# A minibinder against a shark antibody domain

The surface we are looking at is formed by two short helical stretches and their neighbouring loops, where leucines, an isoleucine, a valine and a tryptophan lie among glutamates. It belongs to our target, an Ig-like domain from the immunoglobulin heavy chain constant region of the horn shark, Heterodontus francisci.

Here is the target: PAIKLLPPSIEQVLLEATVTLTCVVSNAPYGVNVSWTQEQKPLKSEIAVQPGEDPDSVISTVDISTQAWLSEAVFYCVVSHQDLPTPLRDSIH

And here is our starting binder, 86 residues long: SRSRRRRLLRRARRDKRMVRRLIELYENDREFYRRAVRELRRRYPEEMRAFIGEGEIDEEKLRRFYEALKEMLRVLERMERELESN

Folding the sequences together gives this model.
């Protein structure tokens, strides 16, 4: 499995009070858990079931304030599953 | 074609909303404008280099981009009118 973190659209950043971050997990085993943090603070955790564009991919999204996104904070997507020896992690700022 | 014309019109309207928002931010919330311009440079470094270059984003660069935004708005408004008139 692998992670691809996507930033919010520039339209959201300019026009909306909240923006959406997207974590795409390719080659995902069934029942993968996706956790989101802002720096060290937990934001969201879920079992990712929403299919991505590719056949074996799933996605998770989290909504954050536009102000938080523009503050240069680092956001993490952490992917875990019992079949993974260590969780996968990626970050975006 | 009619499909291409509609697509171009939707894009022009979207760009116009974003340009107007940036103009409003320069005038009413300069700190937010600065952060938005920094975000734009991160996303579109080639496109933004002509306006604000690389390095620290100072007030001169912010003003220069603001003037460019006003000109872009005039162009977009003309484009929208032309696309609507047929």
């Amino acid at each position: 499995p692998a992670i691809k973190l996507l930033p919010p659209s520039i339209e959201q950043v300019l026009l909306e009070a909240t923006v959406t971050l997207t974590c795409v997990v390719s080659n995902a085993p069934y029942g993968v858990n996706v956790s989101w943090t802002q720096e060290q603070k937990p934001l969201k955790s879920e079992i990712a079931v929403q299919p991505g564009e590719d056949p074996d991919s799933v996605i998770s999204t989290v909504d954050i304030s536009t102000q938080a996104w523009l503050s240069e904070a680092v956001f993490y997507c952490v992917v875990s599953h019992q079949d993974l020896p260590t969780p996968l992690r990626d970050s975006i700022h | 074609s009619r499909s291409r014309r509609r697509r171009l019109l939707r894009r022009a309207r979207r760009d116009k909303r974003m340009v107007r928002r940036l103009i409003e931010l320069y005038e009413n919330d300069r700190e937010f404008y600065r952060r938005a311009v920094r975000e734009l440079r991160r996303r579109y470094p080639e496109e933004m280099r002509a306006f604000i270059g690389e390095g620290e984003i100072d007030e001169e660069k912010l003003r220069r981009f603001y003037e460019a935004l006003k000109e872009m708005l005039r162009v977009l408004e003309r484009m929208e009118r032309e696309l609507e008139s047929n």

Every structure and outcome here is computed, and none has been tested by experiment. Each mutant is made from, and compared with, the best design so far, which I call the template. I always identify target residues as such; all others are the binder's.

## The first helix

We begin with lysine in place of Arg17 and alanine in place of Met18. This mutant's predicted affinity falls sharply. In the template, Met18 lies against the target's Glu11, Leu14 and Leu15, while Arg17 only grazes that last leucine. The mutant cannot be placed reliably on the target. Losing methionine's long nonpolar side chain is a plausible cause, but the two substitutions are not separated.

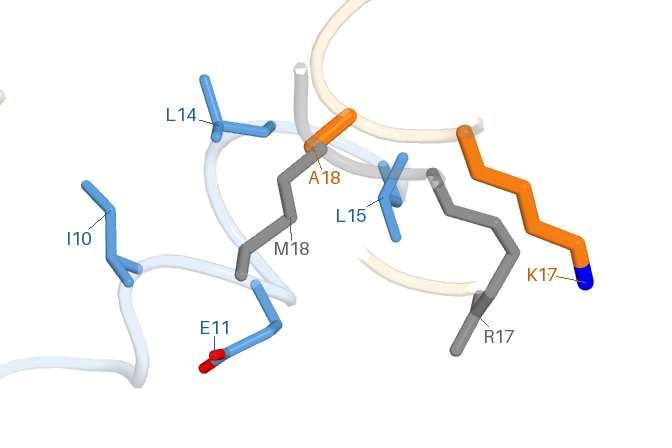
Lysine in place of Arg17 and alanine in place of Met18, with old side chains gray, new ones orange, and target Ile10, Glu11, Leu14 and Leu15 blue. Only one of the repeated predictions is pictured each time, with dashes for its possible hydrogen bonds; the text goes by what most predictions agree on, which may be fewer bonds.

Relative to the template, histidine in place of Arg14 leaves the modelled association about the same. Arginine rests against the target's Glu11; histidine keeps that contact and adds a hydrogen bond, with no evident benefit. We keep arginine.

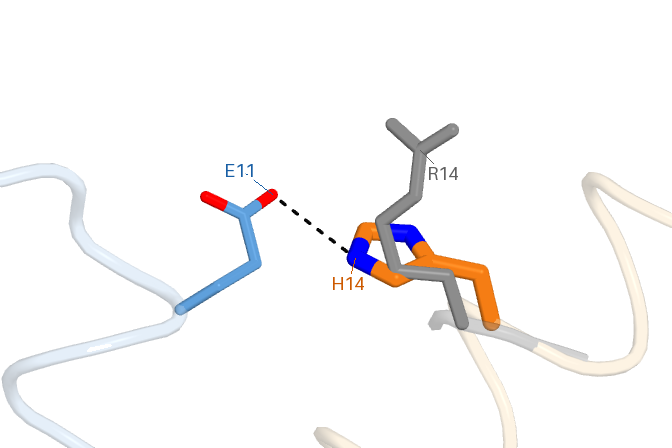
Histidine in place of Arg14, beside target Glu11.

## The second helix and its neighbours

With phenylalanine in place of Met18 and tryptophan in place of Glu39, the binder is expected to bind far less strongly. Glu39, on the second helix, hydrogen-bonds to the target's Trp69 and lies against both that ring and target Leu70. The mutant has no dependable bound structure, so either new ring could be responsible.

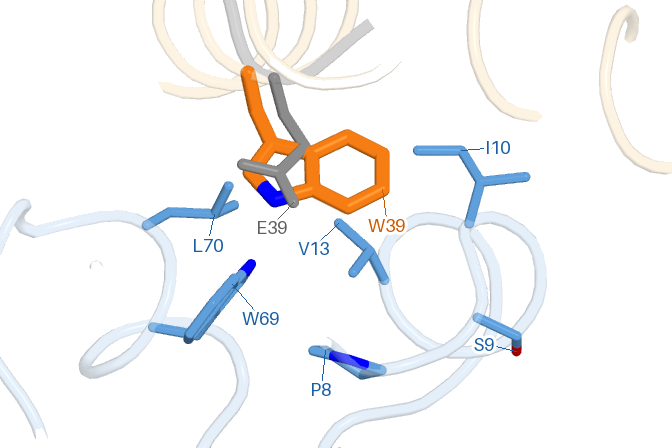
Tryptophan in place of Glu39, overlaid on the template's pose near target Ile10, Val13, Trp69 and Leu70.

Tryptophan in place of Met18, with aspartate in place of Glu39, is predicted to be highly detrimental to binding. No clear arrangement emerges. Tryptophan may crowd the target leucines that flexible methionine fits against, and aspartate, one carbon shorter than glutamate, may fall short of the target's Trp69.

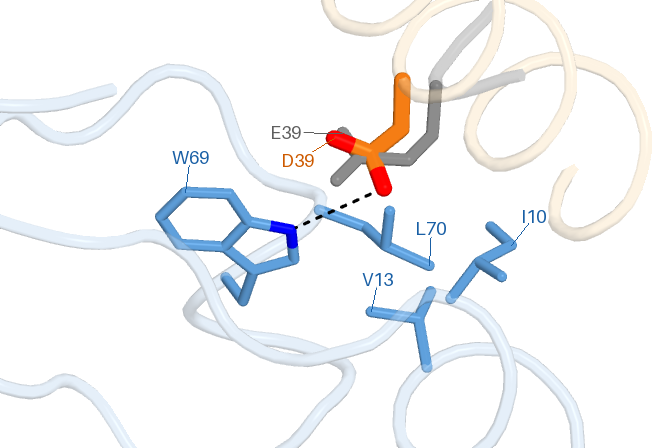
Aspartate in place of Glu39, near target Trp69 and Leu70.

Introducing isoleucine in place of Glu39, on its own, greatly lowers the computed affinity. The binder's position becomes uncertain. Isoleucine's side chain cannot hydrogen-bond to the target's Trp69, and I infer that nonpolar character alone is not enough here.

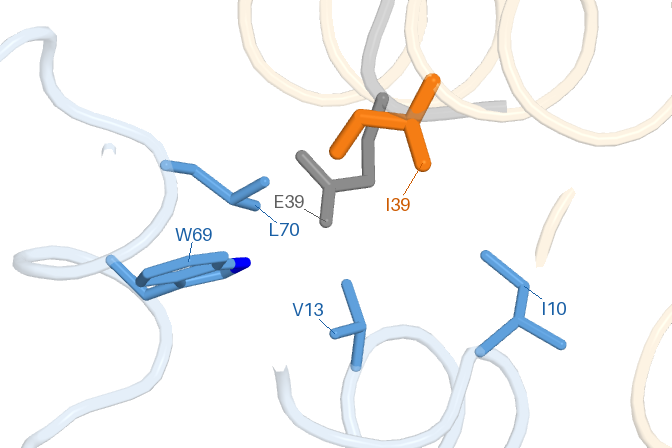
Isoleucine in place of Glu39, with target Ile10, Val13, Trp69 and Leu70.

Now take glutamine in place of Glu39 and phenylalanine in place of Leu40. This mutant's predicted affinity drops steeply. Leu40 normally touches the target's Ile10, and glutamine could in principle keep a hydrogen bond to target Trp69. Without a trustworthy complex, we cannot tell whether lost charge or added bulk matters more.

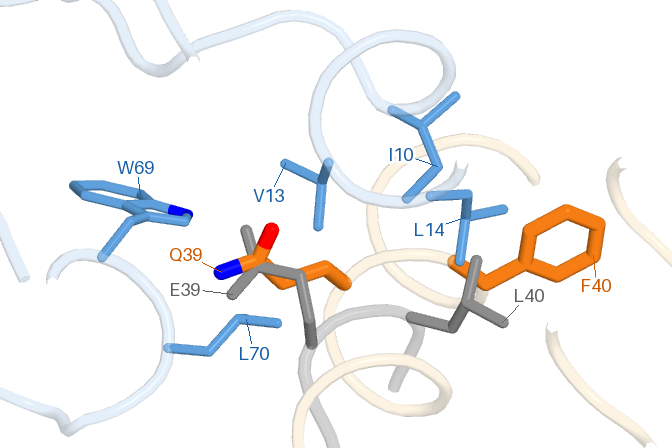
Glutamine in place of Glu39 and phenylalanine in place of Leu40, near target Ile10, Leu14 and Trp69.

Serine in place of Ala36, with asparagine in place of Glu39, greatly weakens the modelled association. Ala36 just brushes the target's Leu14, and the mutant's contacts are unresolved. A hydroxyl may be unwelcome beside that leucine, or asparagine may be too short for target Trp69.

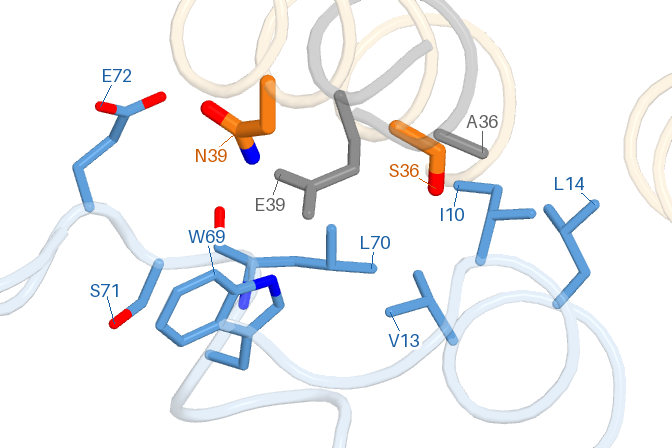
Serine in place of Ala36 and asparagine in place of Glu39, overlaid on the template's pose near target Leu14 and Trp69.

Put methionine in place of Phe32, and the binder is expected to bind about as strongly. Phenylalanine meets the target's Thr66 and Leu70, whereas methionine keeps only the leucine; Arg21 also loses its contact with target Leu15. These contacts seem dispensable, but with no gain, Phe32 stays.

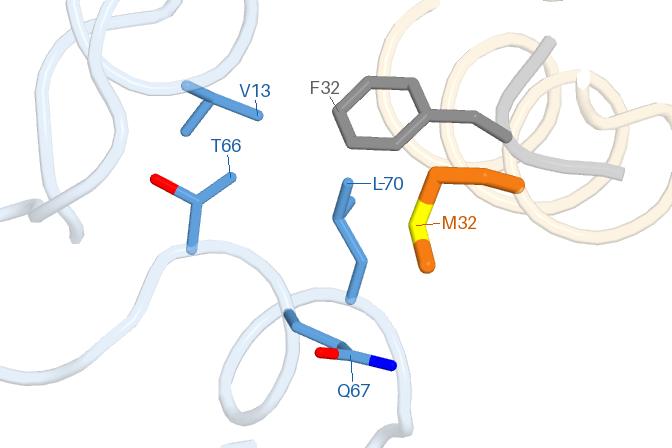
Methionine in place of Phe32, beside target Thr66, Gln67 and Leu70.

Isoleucine in place of Glu39, now with leucine in place of Arg43, is predicted to harm binding severely. Arg43 lies against the target's Pro7 and hydrogen-bonds to the backbone of target Pro8. Neither new side chain can form hydrogen bonds, which may be why no convincing complex appears.

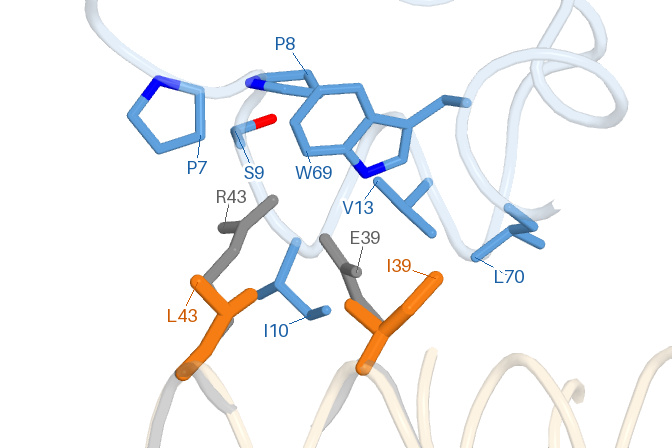
Isoleucine in place of Glu39 and leucine in place of Arg43, overlaid on the template's pose near target Pro7, Pro8 and Trp69.

Introducing serine in place of Arg43 alone sharply lowers the computed affinity. The binder finds no settled position. Serine is probably too short to reach the target's Pro7 and Pro8, contacts on which this template appears to depend.

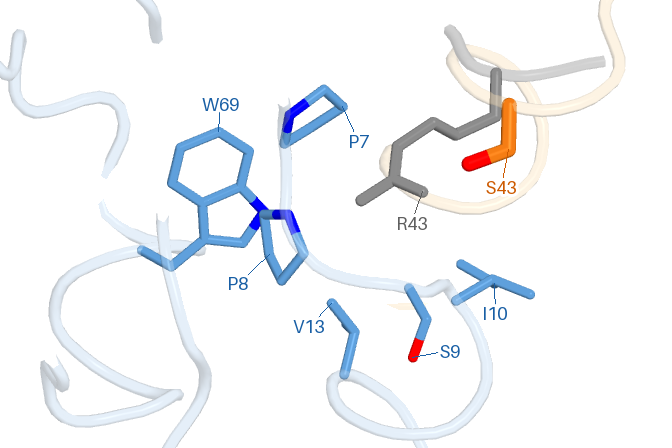
Serine in place of Arg43, overlaid on the template's pose near target Pro7 and Pro8.

Now take tyrosine in place of Glu39 and glutamine in place of Arg43. This mutant's predicted affinity increases. Tyr39 keeps the contacts with the target's Trp69 and Leu70, hydrogen bond included, and also reaches target Ile10 and Val13. Gln43 makes no lasting contact, while Phe32 picks up target Gln67. Tyrosine's ring and hydroxyl plausibly let it bridge both target helices, making up for the lost arginine contacts, although the substitutions arrive together. Both go into the new template.

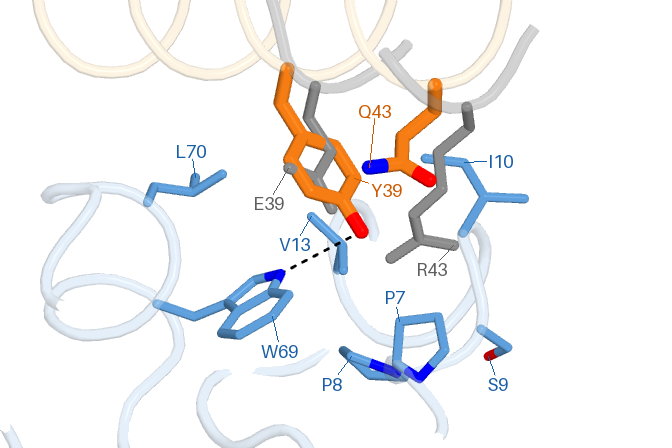
Tyrosine in place of Glu39 and glutamine in place of Arg43, with target Pro8, Ile10, Val13, Trp69 and Leu70.

Relative to that template, histidine in place of Phe32 strengthens the modelled association. Phenylalanine touches the target's Thr66, Gln67 and Leu70, yet histidine merely skims the leucine, so these contacts do not explain the gain. Perhaps a smaller, more polar ring suits this edge of the site. His32 joins the template.

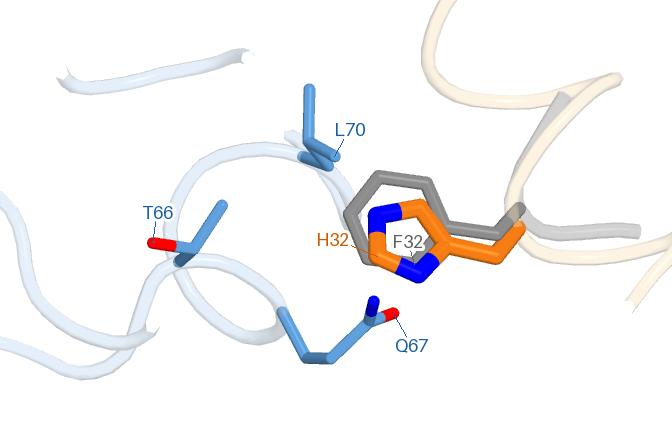
Histidine in place of Phe32, beside target Thr66, Gln67 and Leu70.

With valine in place of Tyr39 and phenylalanine in place of Leu40, the binder is expected to bind much less strongly. Valine still touches the target's Trp69 and Leu70, but loses the hydrogen bond and the reach to target Ile10 and Val13. Phe40 extends from target Ile10 to target Val13 and Leu14. Elsewhere, Gln43 engages target Pro7 and Pro8, His32 settles against target Leu70, and Arg17 leaves target Leu15. The new contacts apparently cannot replace those lost, though either substitution may contribute.

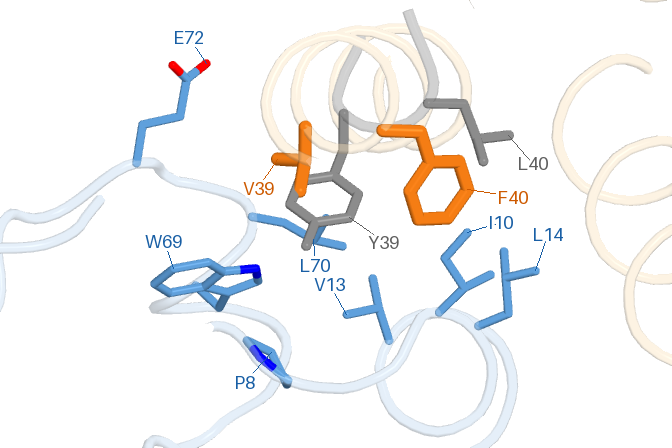
Valine in place of Tyr39 and phenylalanine in place of Leu40, with target Ile10, Val13, Leu14 and Trp69.

## Around the rim and across the centre

Phenylalanine in place of Arg17, with tryptophan in place of Tyr44, is predicted to be very damaging to binding. In this template, Arg17 leans on the target's Leu15, and Tyr44, in the loop after the second helix, on target Ile10. Either bulky ring might fit poorly, but the mutant's placement is too uncertain to say.

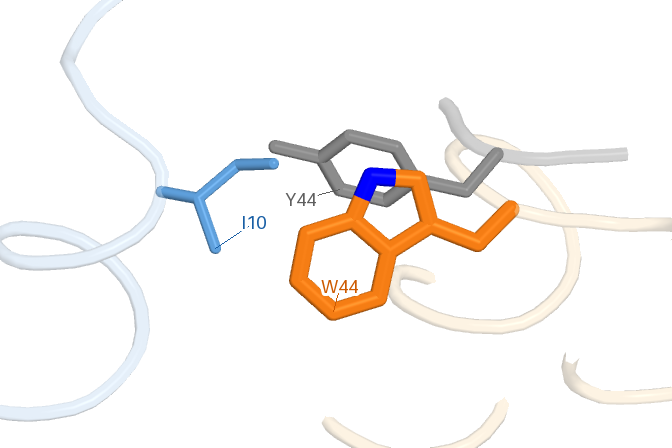
Tryptophan in place of Tyr44, beside target Ile10.

Introducing asparagine in place of Arg42 greatly lowers the computed affinity. From the second helix, arginine lies against the target's His93 and hydrogen-bonds to both its backbone and its side chain. Asparagine only grazes target Glu72. Met18 also loses target Ile10, and Leu22 loses target Leu14, suggesting that arginine's long reach helps seat the whole binder.

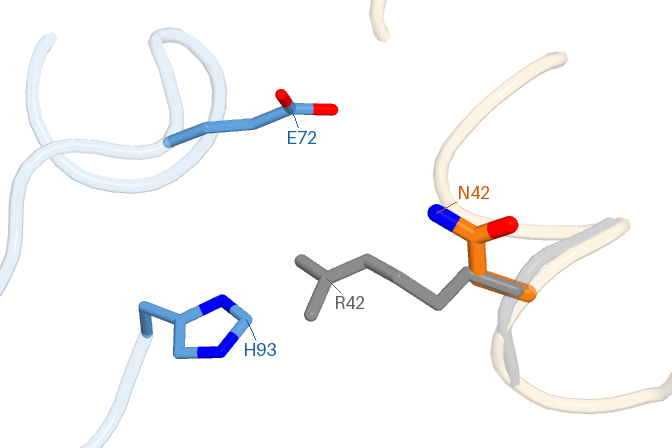
Asparagine in place of Arg42, with target Glu72 and His93.

Next come glutamine in place of Arg35 and proline in place of Tyr39. This mutant's predicted affinity plummets. Both original residues touch the target's Leu70, and no credible complex remains without them. Proline removes tyrosine's ring and hydroxyl and probably distorts the helix, though glutamine's share is unknown.

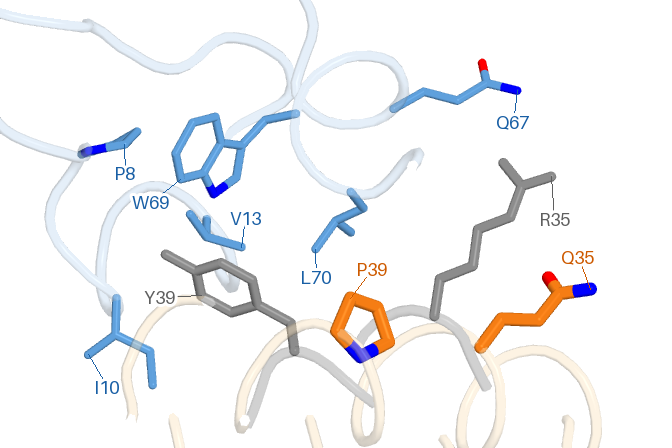
Glutamine in place of Arg35 and proline in place of Tyr39, near target Ile10, Trp69 and Leu70.

Relative to the template, glycine in place of Arg17 greatly weakens the modelled association. Contact with the target's Leu15 almost vanishes, and Leu22 comes away from target Leu14. Arginine's long carbon chain probably provides useful packing, and glycine may also loosen the first helix.

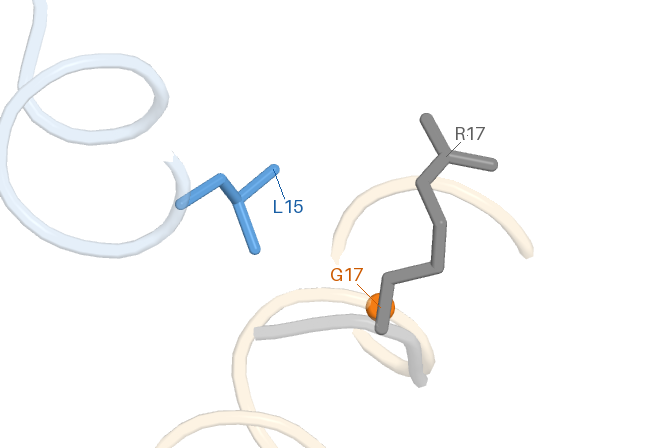
Glycine in place of Arg17, beside target Leu15.

Put glutamate in place of Ala50 and alanine in place of Ile52, and the binder is expected to bind about as strongly. These third-helix positions make no persistent target contact before or after, which fits the outcome. We keep the template.

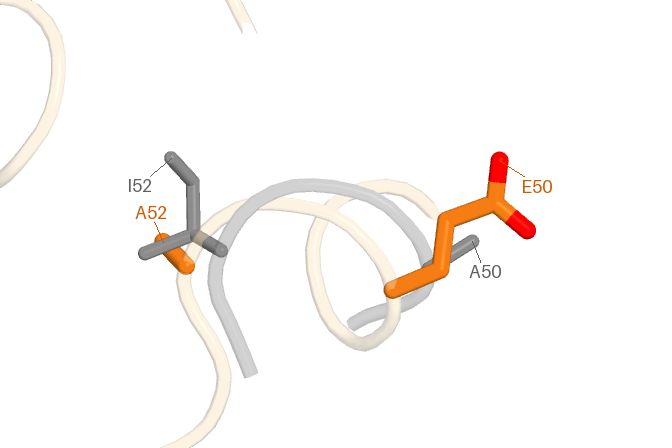
Glutamate in place of Ala50 and alanine in place of Ile52, with no target residue near enough to draw.

Glutamate in place of Tyr39 is predicted to be strongly detrimental to binding. The ring spanning the target's Ile10, Val13, Trp69 and Leu70 is gone, and no reliable complex forms. Glutamate serves in the starting binder, but there it has Arg43 and Phe32 for company. So tyrosine itself matters in this template, and I suspect glutamate needs the support of Arg43.

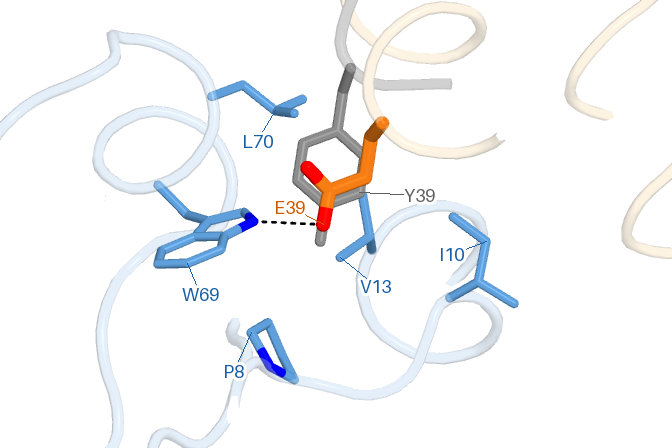
Glutamate in place of Tyr39, with target Ile10, Val13, Trp69 and Leu70.

## The whole interface

The best design carries histidine in place of Phe32, tyrosine in place of Glu39 and glutamine in place of Arg43, and its predicted binding is far better than the starting binder's.

Here is its sequence: SRSRRRRLLRRARRDKRMVRRLIELYENDREHYRRAVRYLRRQYPEEMRAFIGEGEIDEEKLRRFYEALKEMLRVLERMERELESN

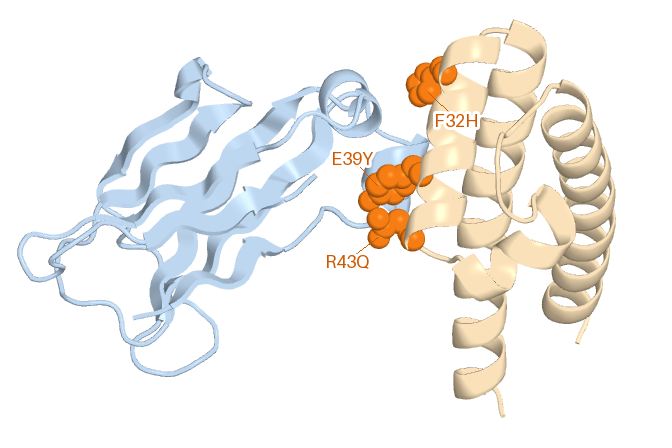
The final complex, with the target pale blue, the binder pale orange, and side chains that differ from the start as orange spheres.

What does this target want? At the centre, the predictions favor tyrosine at binder position 39, spanning the target's Ile10, Val13, Trp69 and Leu70 while hydrogen-bonding to the tryptophan. Around it, the favored design keeps Met18, Leu22, Leu40 and Tyr44 against the nonpolar patch around target Ile10 and Leu14, though none of these is varied alone.

At the rim, the predictions favor long side chains: Arg17 on target Leu15 and Arg42 on target His93. Arg14 adds a salt bridge to target Glu11, Arg21 bonds to the backbone of target Leu14, and Arg35 rests on target Leu70. Histidine is preferred at position 32 despite scant contact, and glutamine serves at 43 alongside Tyr39.

The predictions argue against shortening Arg17 or Arg42, against aliphatic or short side chains at 39, and against glutamate there without Arg43. They also suggest caution with alanine at 18 or larger rings at 18, 40 and 44, although that evidence comes only from paired substitutions.